# Mutating a minibinder against a HIRAN domain protein

The target was a HIRAN domain protein from Flavobacteriales. Its binding site spanned an N-terminal helix and loop, several strands and a further helix, presenting both nonpolar and charged side chains.

Target sequence: MKRLDFIKAFGLGSTGLVIPQTNFAQKPIKIYDNYIKGLTHYDLNKVKKQMSVGDALLLRRERENIYDSFAVAVFYDTKKLGYLPAYENVVISNLLEQGVKLNGFVSKLNLQDVYQAVSIEIYANIVVESPSMIQTDLLEHRADDAIDKYRKGPFF

Starting sequence of the 75-residue minibinder: HEEEEEFAERFGSDRDRRIFRRLIMLILLLQQARMAGNMERVREIREQLIEASKQASEKVLEKVAKQFPEVIFNQ

Predicted structure:
């Protein structure tokens, strides 16, 4: 994709103001995946029998962490599993800090592997304009299905 | 241990991966600012996103666009 096409696709080059529309749909997109780090140091053993792929994981900024100012702790329910990898946590850390809603899920379990036993996928919701505004059939059914696909845990 | 690197490799180089993730972040922040009606913030993020796009290869820009298949943010 050429840079000019990218600028057009995301509405970055324009003299007109962008005004939010009232007819938006939401679509979840995956923005991150990796192993959870530090699994041997926290509470995985207390919850591993209950854990399944697709289960919700909670992400918490750990601003007080003296070893990593971008630290993001990962929880299963109330039990700490570990952290996002420090070498690539800056984006997720910043999104959490700025109040962007992120949904984490167990994406892979390999409990025989001490270091790589649990993987996480993280999703953000994008707002897309209504199919009626774009006047295409692309969004008319799949946006609701995609949202329902990710509503496995309690939603508040 | 070795499988940790398989996840990293799907985005090419470390530089390309960092640029890719930064573009994703800026697009999400741009959306948040647009929905909040914070037009000063929209302008700031647009400038950052345009500048960051200059650092990205055409391959990285394509990967970012594939994450947002419905990419039309109203003009």
């Amino acid at each position: 994709m050429k840079r000019l096409d990218f600028i057009k696709a995301f509405g970055l080059g324009s003299t007109g103001l962008v005004i939010p529309q009232t007819n938006f749909a939401q679509k979840p997109i995956k923005i991150y995946d990796n192993y959870i780090k530090g699994l041997t140091h926290y509470d995985l053993n207390k919850v591993k029998k209950q854990m399944s792929v697709g289960d919700a994981l909670l992400l918490r900024r750990e601003r007080e962490n003296i070893y990593d100012s971008f630290a993001v702790a990962v929880f299963y329910d109330t039990k700490k599993l570990g952290y996002l990898p420090a070498y690539e946590n800056v984006v997720i850390s910043n999104l959490l800090e700025q109040g962007v809603k992120l949904n984490g899920f167990v994406s892979k379990l390999n409990l025989q592997d001490v270091y790589q036993a649990v993987s996480i996928e993280i999703y953000a919701n994008i707002v897309v304009e209504s199919p009626s505004m774009i006047q295409t059939d692309l969004l008319e059914h799949r946006a609701d299905d995609a949202i329902d696909k990710y509503r496995k845990g309690p939603f508040f | 241990h070795e499988e940790e690197e398989e996840f990293a490799e799907r985005f090419g180089s470390d530089r390309d991966r960092r640029i890719f993730r930064r573009l994703i972040m800026l697009i999400l922040l741009l959306q948040q600012a647009r929905m909040a009606g914070n037009m000063e913030r929209v302008r700031e993020i647009r400038e950052q996103l345009i500048e960051a796009s200059k650092q990205a290869s055409e391959k990285v820009l394509e990967k970012v666009a594939k994450q947002f298949p419905e990419v039309i943010f109203n003009q």

All complex structures were predicted, and effects on binding were inferred from those models rather than measured.

Initially, binder helix 1 lay against target residues including Ile31, Glu88, Leu95 and Ile126, while helices 2 and 3 met the target's N-terminal region. Each variant was compared with the parent sequence, meaning the best design at that point.

## 1. I24L/L61F/F73Y

The mutations I24L/L61F/F73Y were predicted to be severely damaging. In the parent sequence, Ile24 had touched target Ile31, Leu61 had lain against target Arg3 and Phe6, and Phe73 had met target Phe10. The variant could not be placed reliably on the target. Altered side-chain shapes may have spoiled the fit, but no single mutation could be blamed.

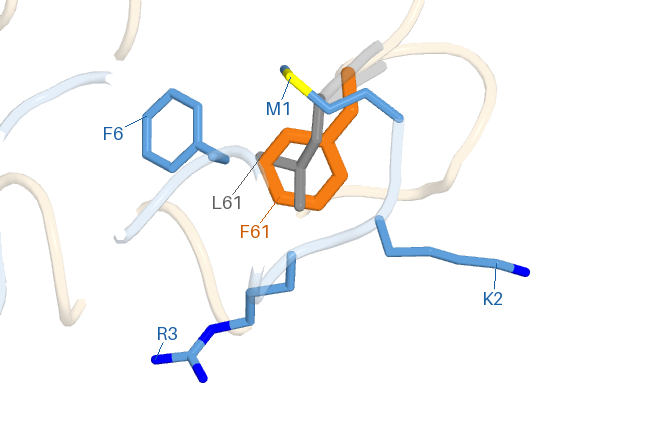
L61F is shown with the old side chain in gray, the new one in orange, and target Met1, Lys2, Arg3 and Phe6 in blue. These views use one predicted model apiece and draw its polar contacts as dashes; only those that persist from model to model count as bonds in the text.

## 2. I50V/L61D

The I50V/L61D variant ranked far lower and yielded no dependable binding geometry. I50V merely shortened a helix 2 side chain that had rested on target Leu12. L61D, in helix 3, put a charge where leucine had covered target Phe6, making it the likelier cause, since burying a carboxylate is costly.

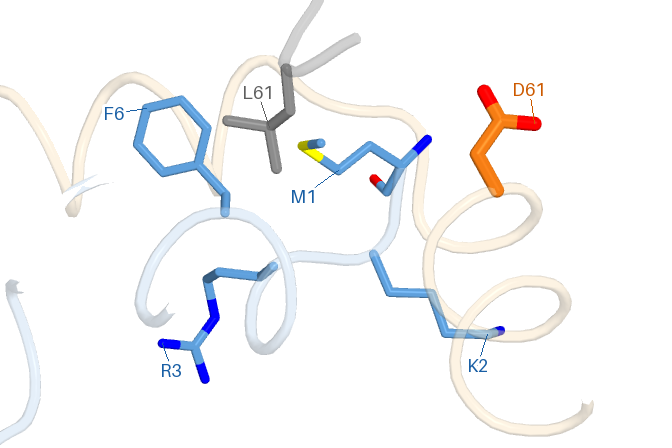
L61D is shown beside target Met1, Lys2, Arg3 and Phe6.

## 3. R21A/N74A

R21A/N74A was predicted to weaken binding. Arg21, in binder helix 1, had formed a salt bridge with target Glu88 while lying against Tyr32 and Val91. Alanine retained only the Val91 contact. Binder position 74 lost its contact with target Met133, and the pose shifted. The missing charge pair plausibly contributed.

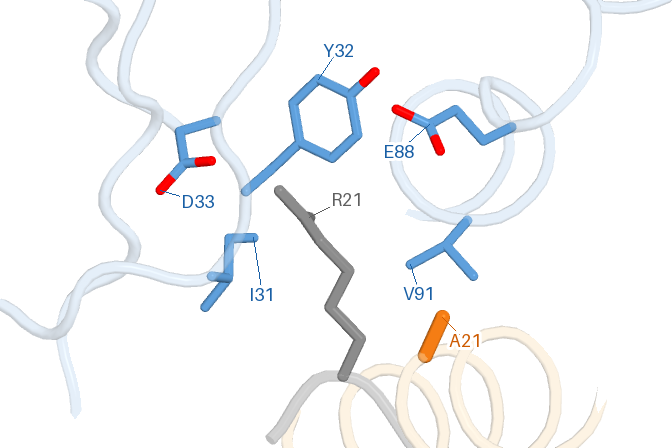
R21A is shown with target Tyr32, Asp33, Glu88 and Val91.

## 4. I27M/E58L

I27M/E58L was predicted to be tolerated, without improving on the parent sequence. Binder Met27 preserved the contact with target Phe10. Leu58 gave up glutamate's salt bridge to target Lys2 and a backbone hydrogen bond to Met1, but lay against Lys2 and Arg3. New hydrogen bonds from neighboring binder residues to target Met1 and Arg3 may have compensated.

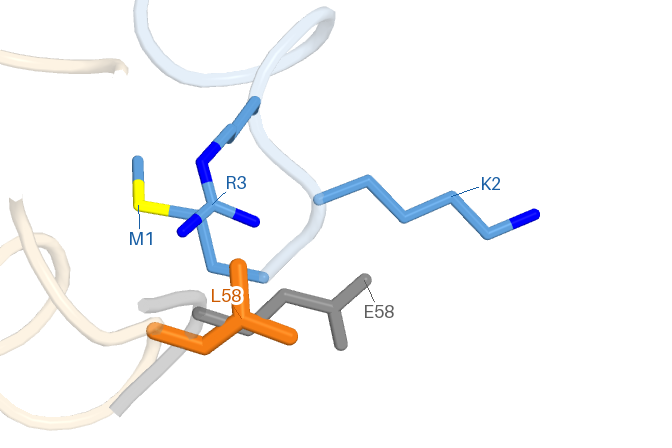
E58L appears beside target Met1, Lys2 and Arg3.

## 5. H1T/E2T

H1T/E2T left the ranking essentially unchanged and was not retained. At the binder's N-terminus, His1 had made no persistent contact and Glu2 had only grazed target Gln116. Neither threonine engaged the target, so there was apparently little to lose or gain.

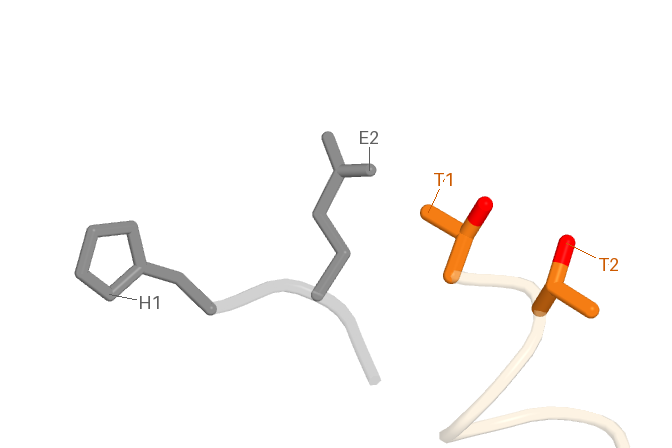
H1T and E2T are shown, with no target residue near enough to draw.

## 6. L28K/R34Q

The calculation strongly disfavored L28K/R34Q and gave no reliable complex. Leu28, in binder helix 1, had occupied a hydrophobic patch formed by target Ile31, Leu95 and Ala124, probably a poor setting for a charged lysine. Binder Arg34 had hydrogen-bonded to the backbone of target Phe10 and Gly11, so its replacement could also have mattered.

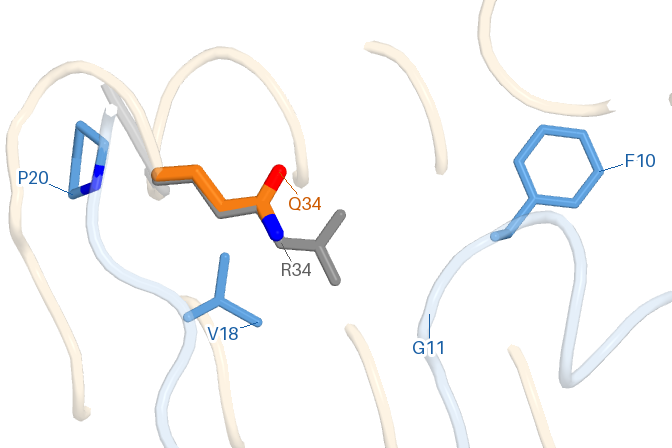
R34Q is shown near target Phe10, Gly11, Val18 and Pro20.

## 7. R21Q/Q31N/Q32L

R21Q/Q31N/Q32L, all in helix 1, was predicted to diminish binding. In a shifted pose, binder Gln21 reached the backbone of target Tyr87 and touched Phe155, but the salt bridge to Glu88 was gone. Binder positions 31 and 32 traded hydrogen bonds to the target backbone for packing against target Phe24 and Ile126, respectively. The new contacts apparently did not repay these losses.

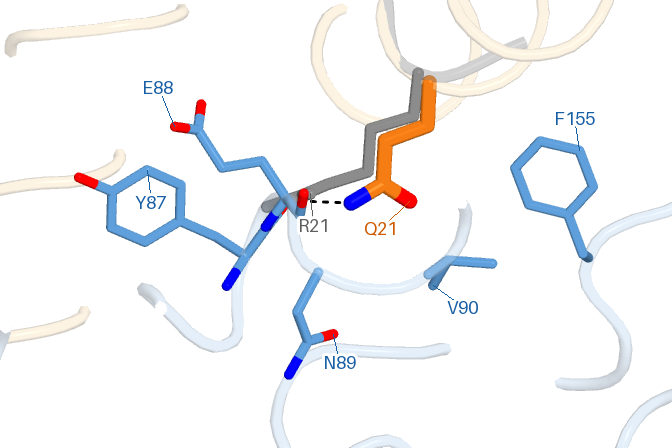
R21Q is shown with target Tyr87, Glu88 and Phe155.

## 8. F7W/M35L

F7W/M35L ranked about level with the parent sequence, which was kept. Despite its larger ring, Trp7 in the binder's N-terminal loop only brushed target Ile31 and Asp33. Leu35, in helix 1, lost target Phe24 but still met Val127, suggesting that another nonpolar side chain could stand in for methionine.

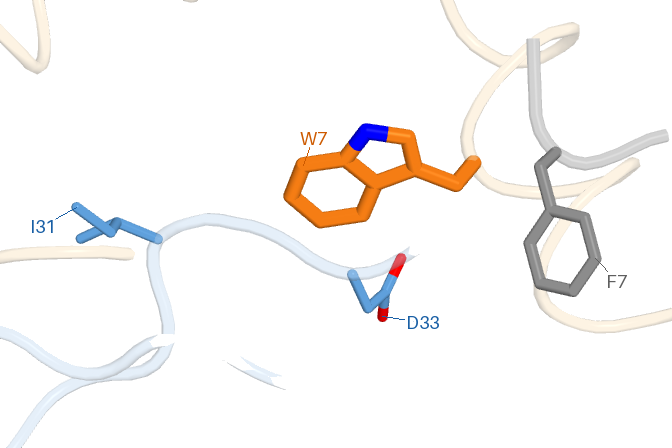
F7W appears beside target Ile31 and Asp33.

## 9. H1V/M25Y

H1V/M25Y was predicted to weaken binding greatly. Met25, in binder helix 1, had fitted against target Val91, Asn94 and Leu95. Tyrosine left Val91 and extended toward target Gln135, Thr136 and Leu138, while binder Leu29 lost target Leu95 and Gln98. Because position 1 made no lasting contact in either form, displacement by the rigid aromatic ring seemed the better explanation.

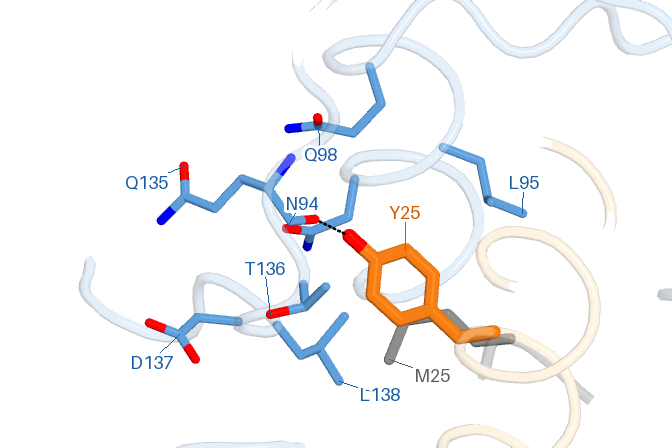
M25Y is shown among target Asn94, Leu95, Gln135, Thr136 and Leu138.

## 10. I27A/I50V/V64I

The calculation was indifferent to I27A/I50V/V64I, and the parent sequence stood. Binder Ala27 scarcely reached target Phe10, but Ile64 in helix 3 now touched that ring as well as Phe6, perhaps offsetting the loss. Binder Val50 kept target Leu12 and added Ile7. Tolerance of I50V here further implicated L61D in variant 2.

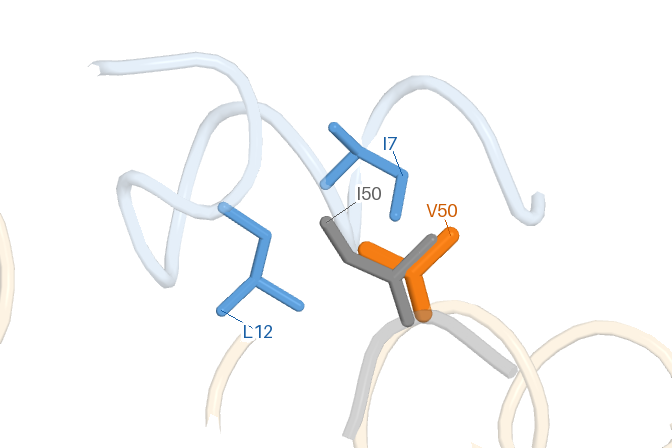
I50V is shown with target Ile7 and Leu12.

## 11. M35Q/F73L/N74D

With M35Q/F73L/N74D, the design ranked lower. Binder Gln35 kept target Val127 but lost Phe24, as leucine had, although it offered a more polar surface. In the binder's tail, Leu73 met target Ala9 and Phe10, while Asp74 lost Met133. These modest contact changes did not single out a cause.

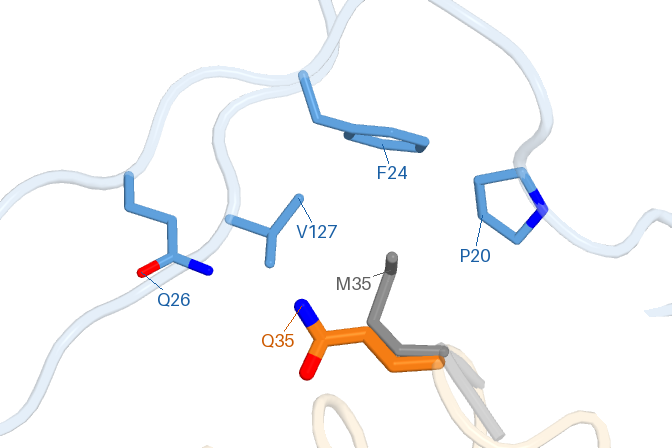
M35Q appears near target Pro20, Phe24, Gln26 and Val127.

## 12. E4A/L29F

E4A/L29F was predicted to be damaging. Phe29, in binder helix 1, retained target Leu95 and Gln98 and added Val100 and Thr136. However, the pose shifted, and binder Leu28 left target Ile31, Leu95 and Ala124 for Ile126. The larger ring may have gained contacts at its neighbor's expense, although E4A also removed a glancing contact with target Tyr35.

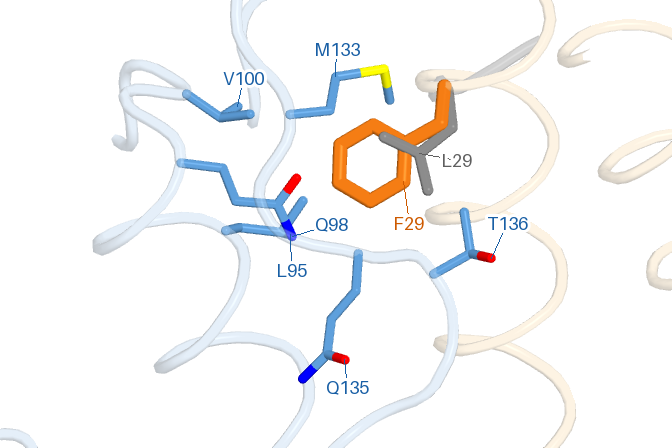
L29F is shown with target Leu95, Gln98, Val100 and Thr136.

## 13. Q67E/V71L

Q67E/V71L ranked far below the parent sequence, and the binder adopted a different pose. Gln67 in helix 3 had skimmed target Ile29 and Lys30, whereas glutamate lay near Pro154 and Phe155. Binder position 71, previously unengaged, now met target Ile29. The sparse original contacts did not explain so large a change.

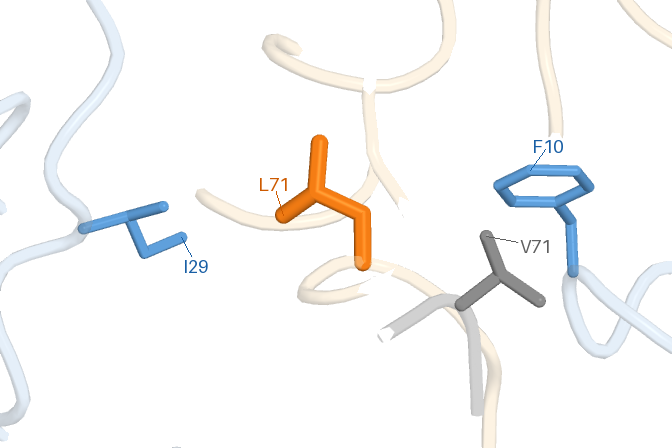
V71L appears beside target Phe10 and Ile29.

## 14. L61Q/V64D/F68Y

L61Q/V64D/F68Y was heavily disfavored by the calculation, and no trustworthy pose emerged. Binder Leu61 and Val64 had both covered target Phe6, while Phe68 had nestled against target Phe10, Ile29 and Ile126. Every mutation added polarity opposite these nonpolar residues, which probably made the surface harder to bury.

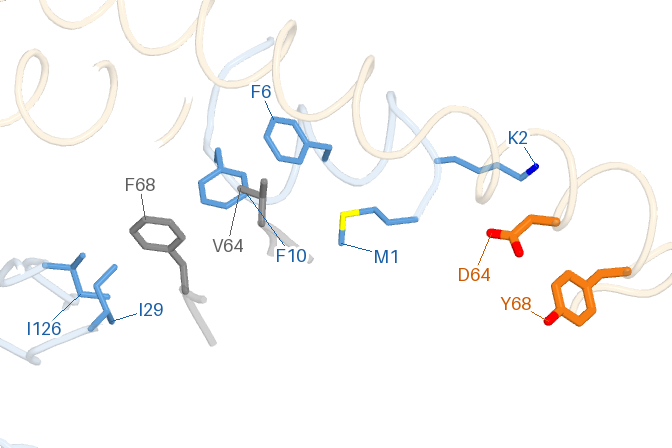
F68Y and V64D are shown with target Phe6, Phe10, Ile29 and Ile126.

## 15. E5N/I24V/Q32H

E5N/I24V/Q32H was predicted to strengthen binding, and this variant became the parent sequence. His32, in binder helix 1, preserved glutamine's hydrogen bond to the backbone of target Gln98 and added packing against Val100. Binder Val24 touched target Ile31 more lightly than isoleucine had, and Asn5 remained unengaged. As the pose shifted, binder Gln67 gained a hydrogen bond to the backbone of target Lys30. Histidine's combination of a polar group and a flat ring offered a plausible explanation, but it was not tested alone.

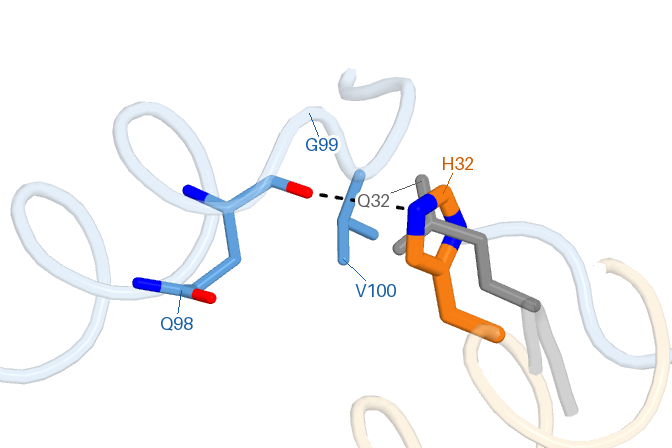
Q32H is shown beside target Gln98, Gly99 and Val100.

## 16. L29V/E58T/N74Y

Added to the new parent sequence, L29V/E58T/N74Y was predicted to diminish binding. The binder's shorter Val29 kept target Gln98 but no longer reached Leu95. Thr58 held its backbone hydrogen bond with target Met1 but lost Lys2, and position 74 made only marginal contacts before and after. Reduced packing at positions 29 and 58 may have been responsible.

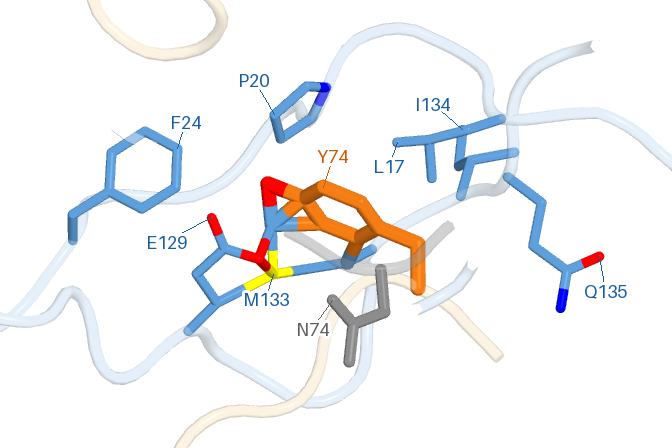
N74Y appears near target Leu17, Phe24, Glu129 and Met133.

## 17. E4L/N5S/L61Y

The E4L/N5S/L61Y variant ranked much lower. In the parent sequence, Glu4 had formed a salt bridge with target Lys37 and a hydrogen bond with Tyr87, neither of which leucine could supply. Position 5 stayed unengaged. Binder Tyr61 added target Met1 and Lys2 to its contacts, yet binder Met25 lost target Leu95. Lost polar interactions, displacement by the bulky ring, or both could account for the result.

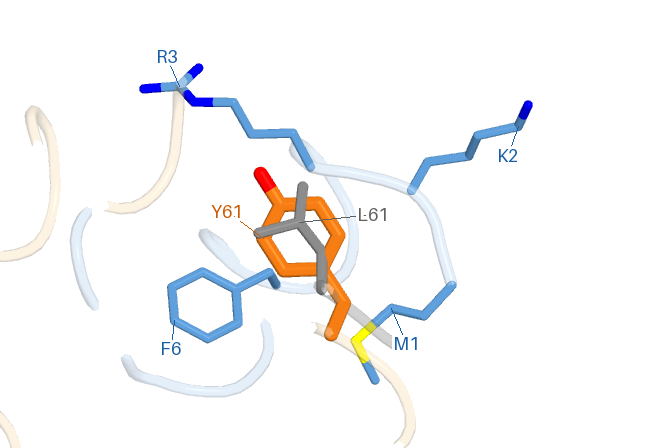
L61Y is shown with target Met1, Lys2, Arg3 and Phe6.

## 18. L28V/I72P

L28V/I72P was predicted to be highly advantageous, and both mutations joined the parent sequence. Binder Val28 kept target Ile31, Leu95 and Ala124 and added Ile126, whereas Pro72 gave up isoleucine's contacts with target Phe24 and Glu129.

The pose shifted, and although binder Gln31 lost its hydrogen bonds to the target backbone, the N-terminal loop gained contacts. Binder Asn5 hydrogen-bonded to target Asn34 and lay against Tyr35, and binder Glu6 formed a salt bridge with target Lys108. The compact valine may have let helix 1 settle differently, or proline may have reshaped the tail; their contributions were not separated.

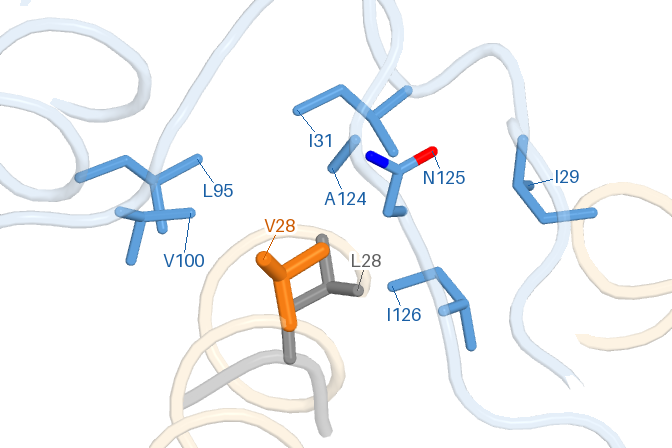
L28V is shown among target Ile31, Leu95, Ala124 and Ile126.

## 19. E4Q/V64S

E4Q/V64S was predicted to weaken binding sharply and was discarded. Binder position 4 only grazed the target in either form. In helix 3, Val64 had rested on target Phe6, which the small, polar serine hardly reached. Together with the tolerated isoleucine and disfavored aspartate variants, this suggested a need for a hydrophobic side chain at position 64.

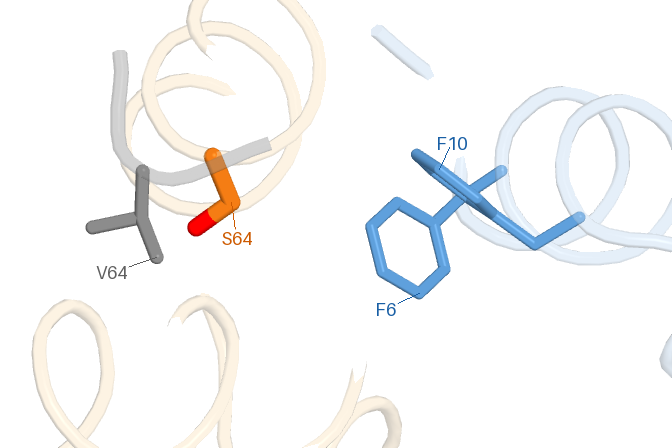
V64S appears beside target Phe6 and Phe10.

## The final design

Variant 18 was the best overall. It carried E5N/I24V/L28V/Q32H/I72P, ranked far higher than the starting design and had a confidently predicted interface.

Final sequence: HEEENEFAERFGSDRDRRIFRRLVMLIVLLQHARMAGNMERVREIREQLIEASKQASEKVLEKVAKQFPEVPFNQ

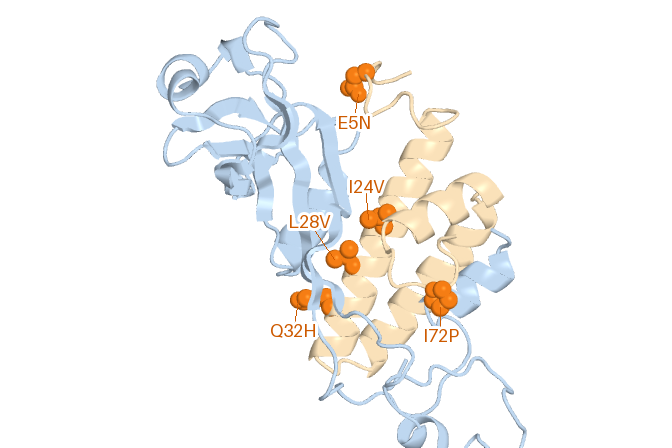
The final complex is shown with the target in pale blue, the binder in pale orange and the side chains that differ from the start as orange spheres.

## What the target wants from a binder

Because mutations always came in groups, preferences at single positions remained inferences. The predictions favored an aliphatic face on binder helix 1, with Val24, Met25, Val28 and Leu29 covering target Ile31, Val91, Leu95 and Ile126. Around it, they favored polar partners: binder Arg21 for target Asp33 and Glu88, His32 beside target Val100, and Asn5 and Glu6 for target Asn34 and Lys108.

A second hydrophobic region centered on target Phe6, Phe10 and Leu12. There the favored binder had leucine at 61 and phenylalanine at 68, with either valine or isoleucine accepted at 50 and 64. Binder positions 1, 2, 7, 27, 35 and 58 tolerated some substitution in the starting design.

The predictions argued against replacing binder Arg21, placing a charge at 28, shortening Leu29, introducing aromatic rings at 25, 29 or 61, or making 61 or 64 polar. Overall, they favored moderately sized nonpolar side chains at these hydrophobic positions over larger ones that gained local contacts while others were lost.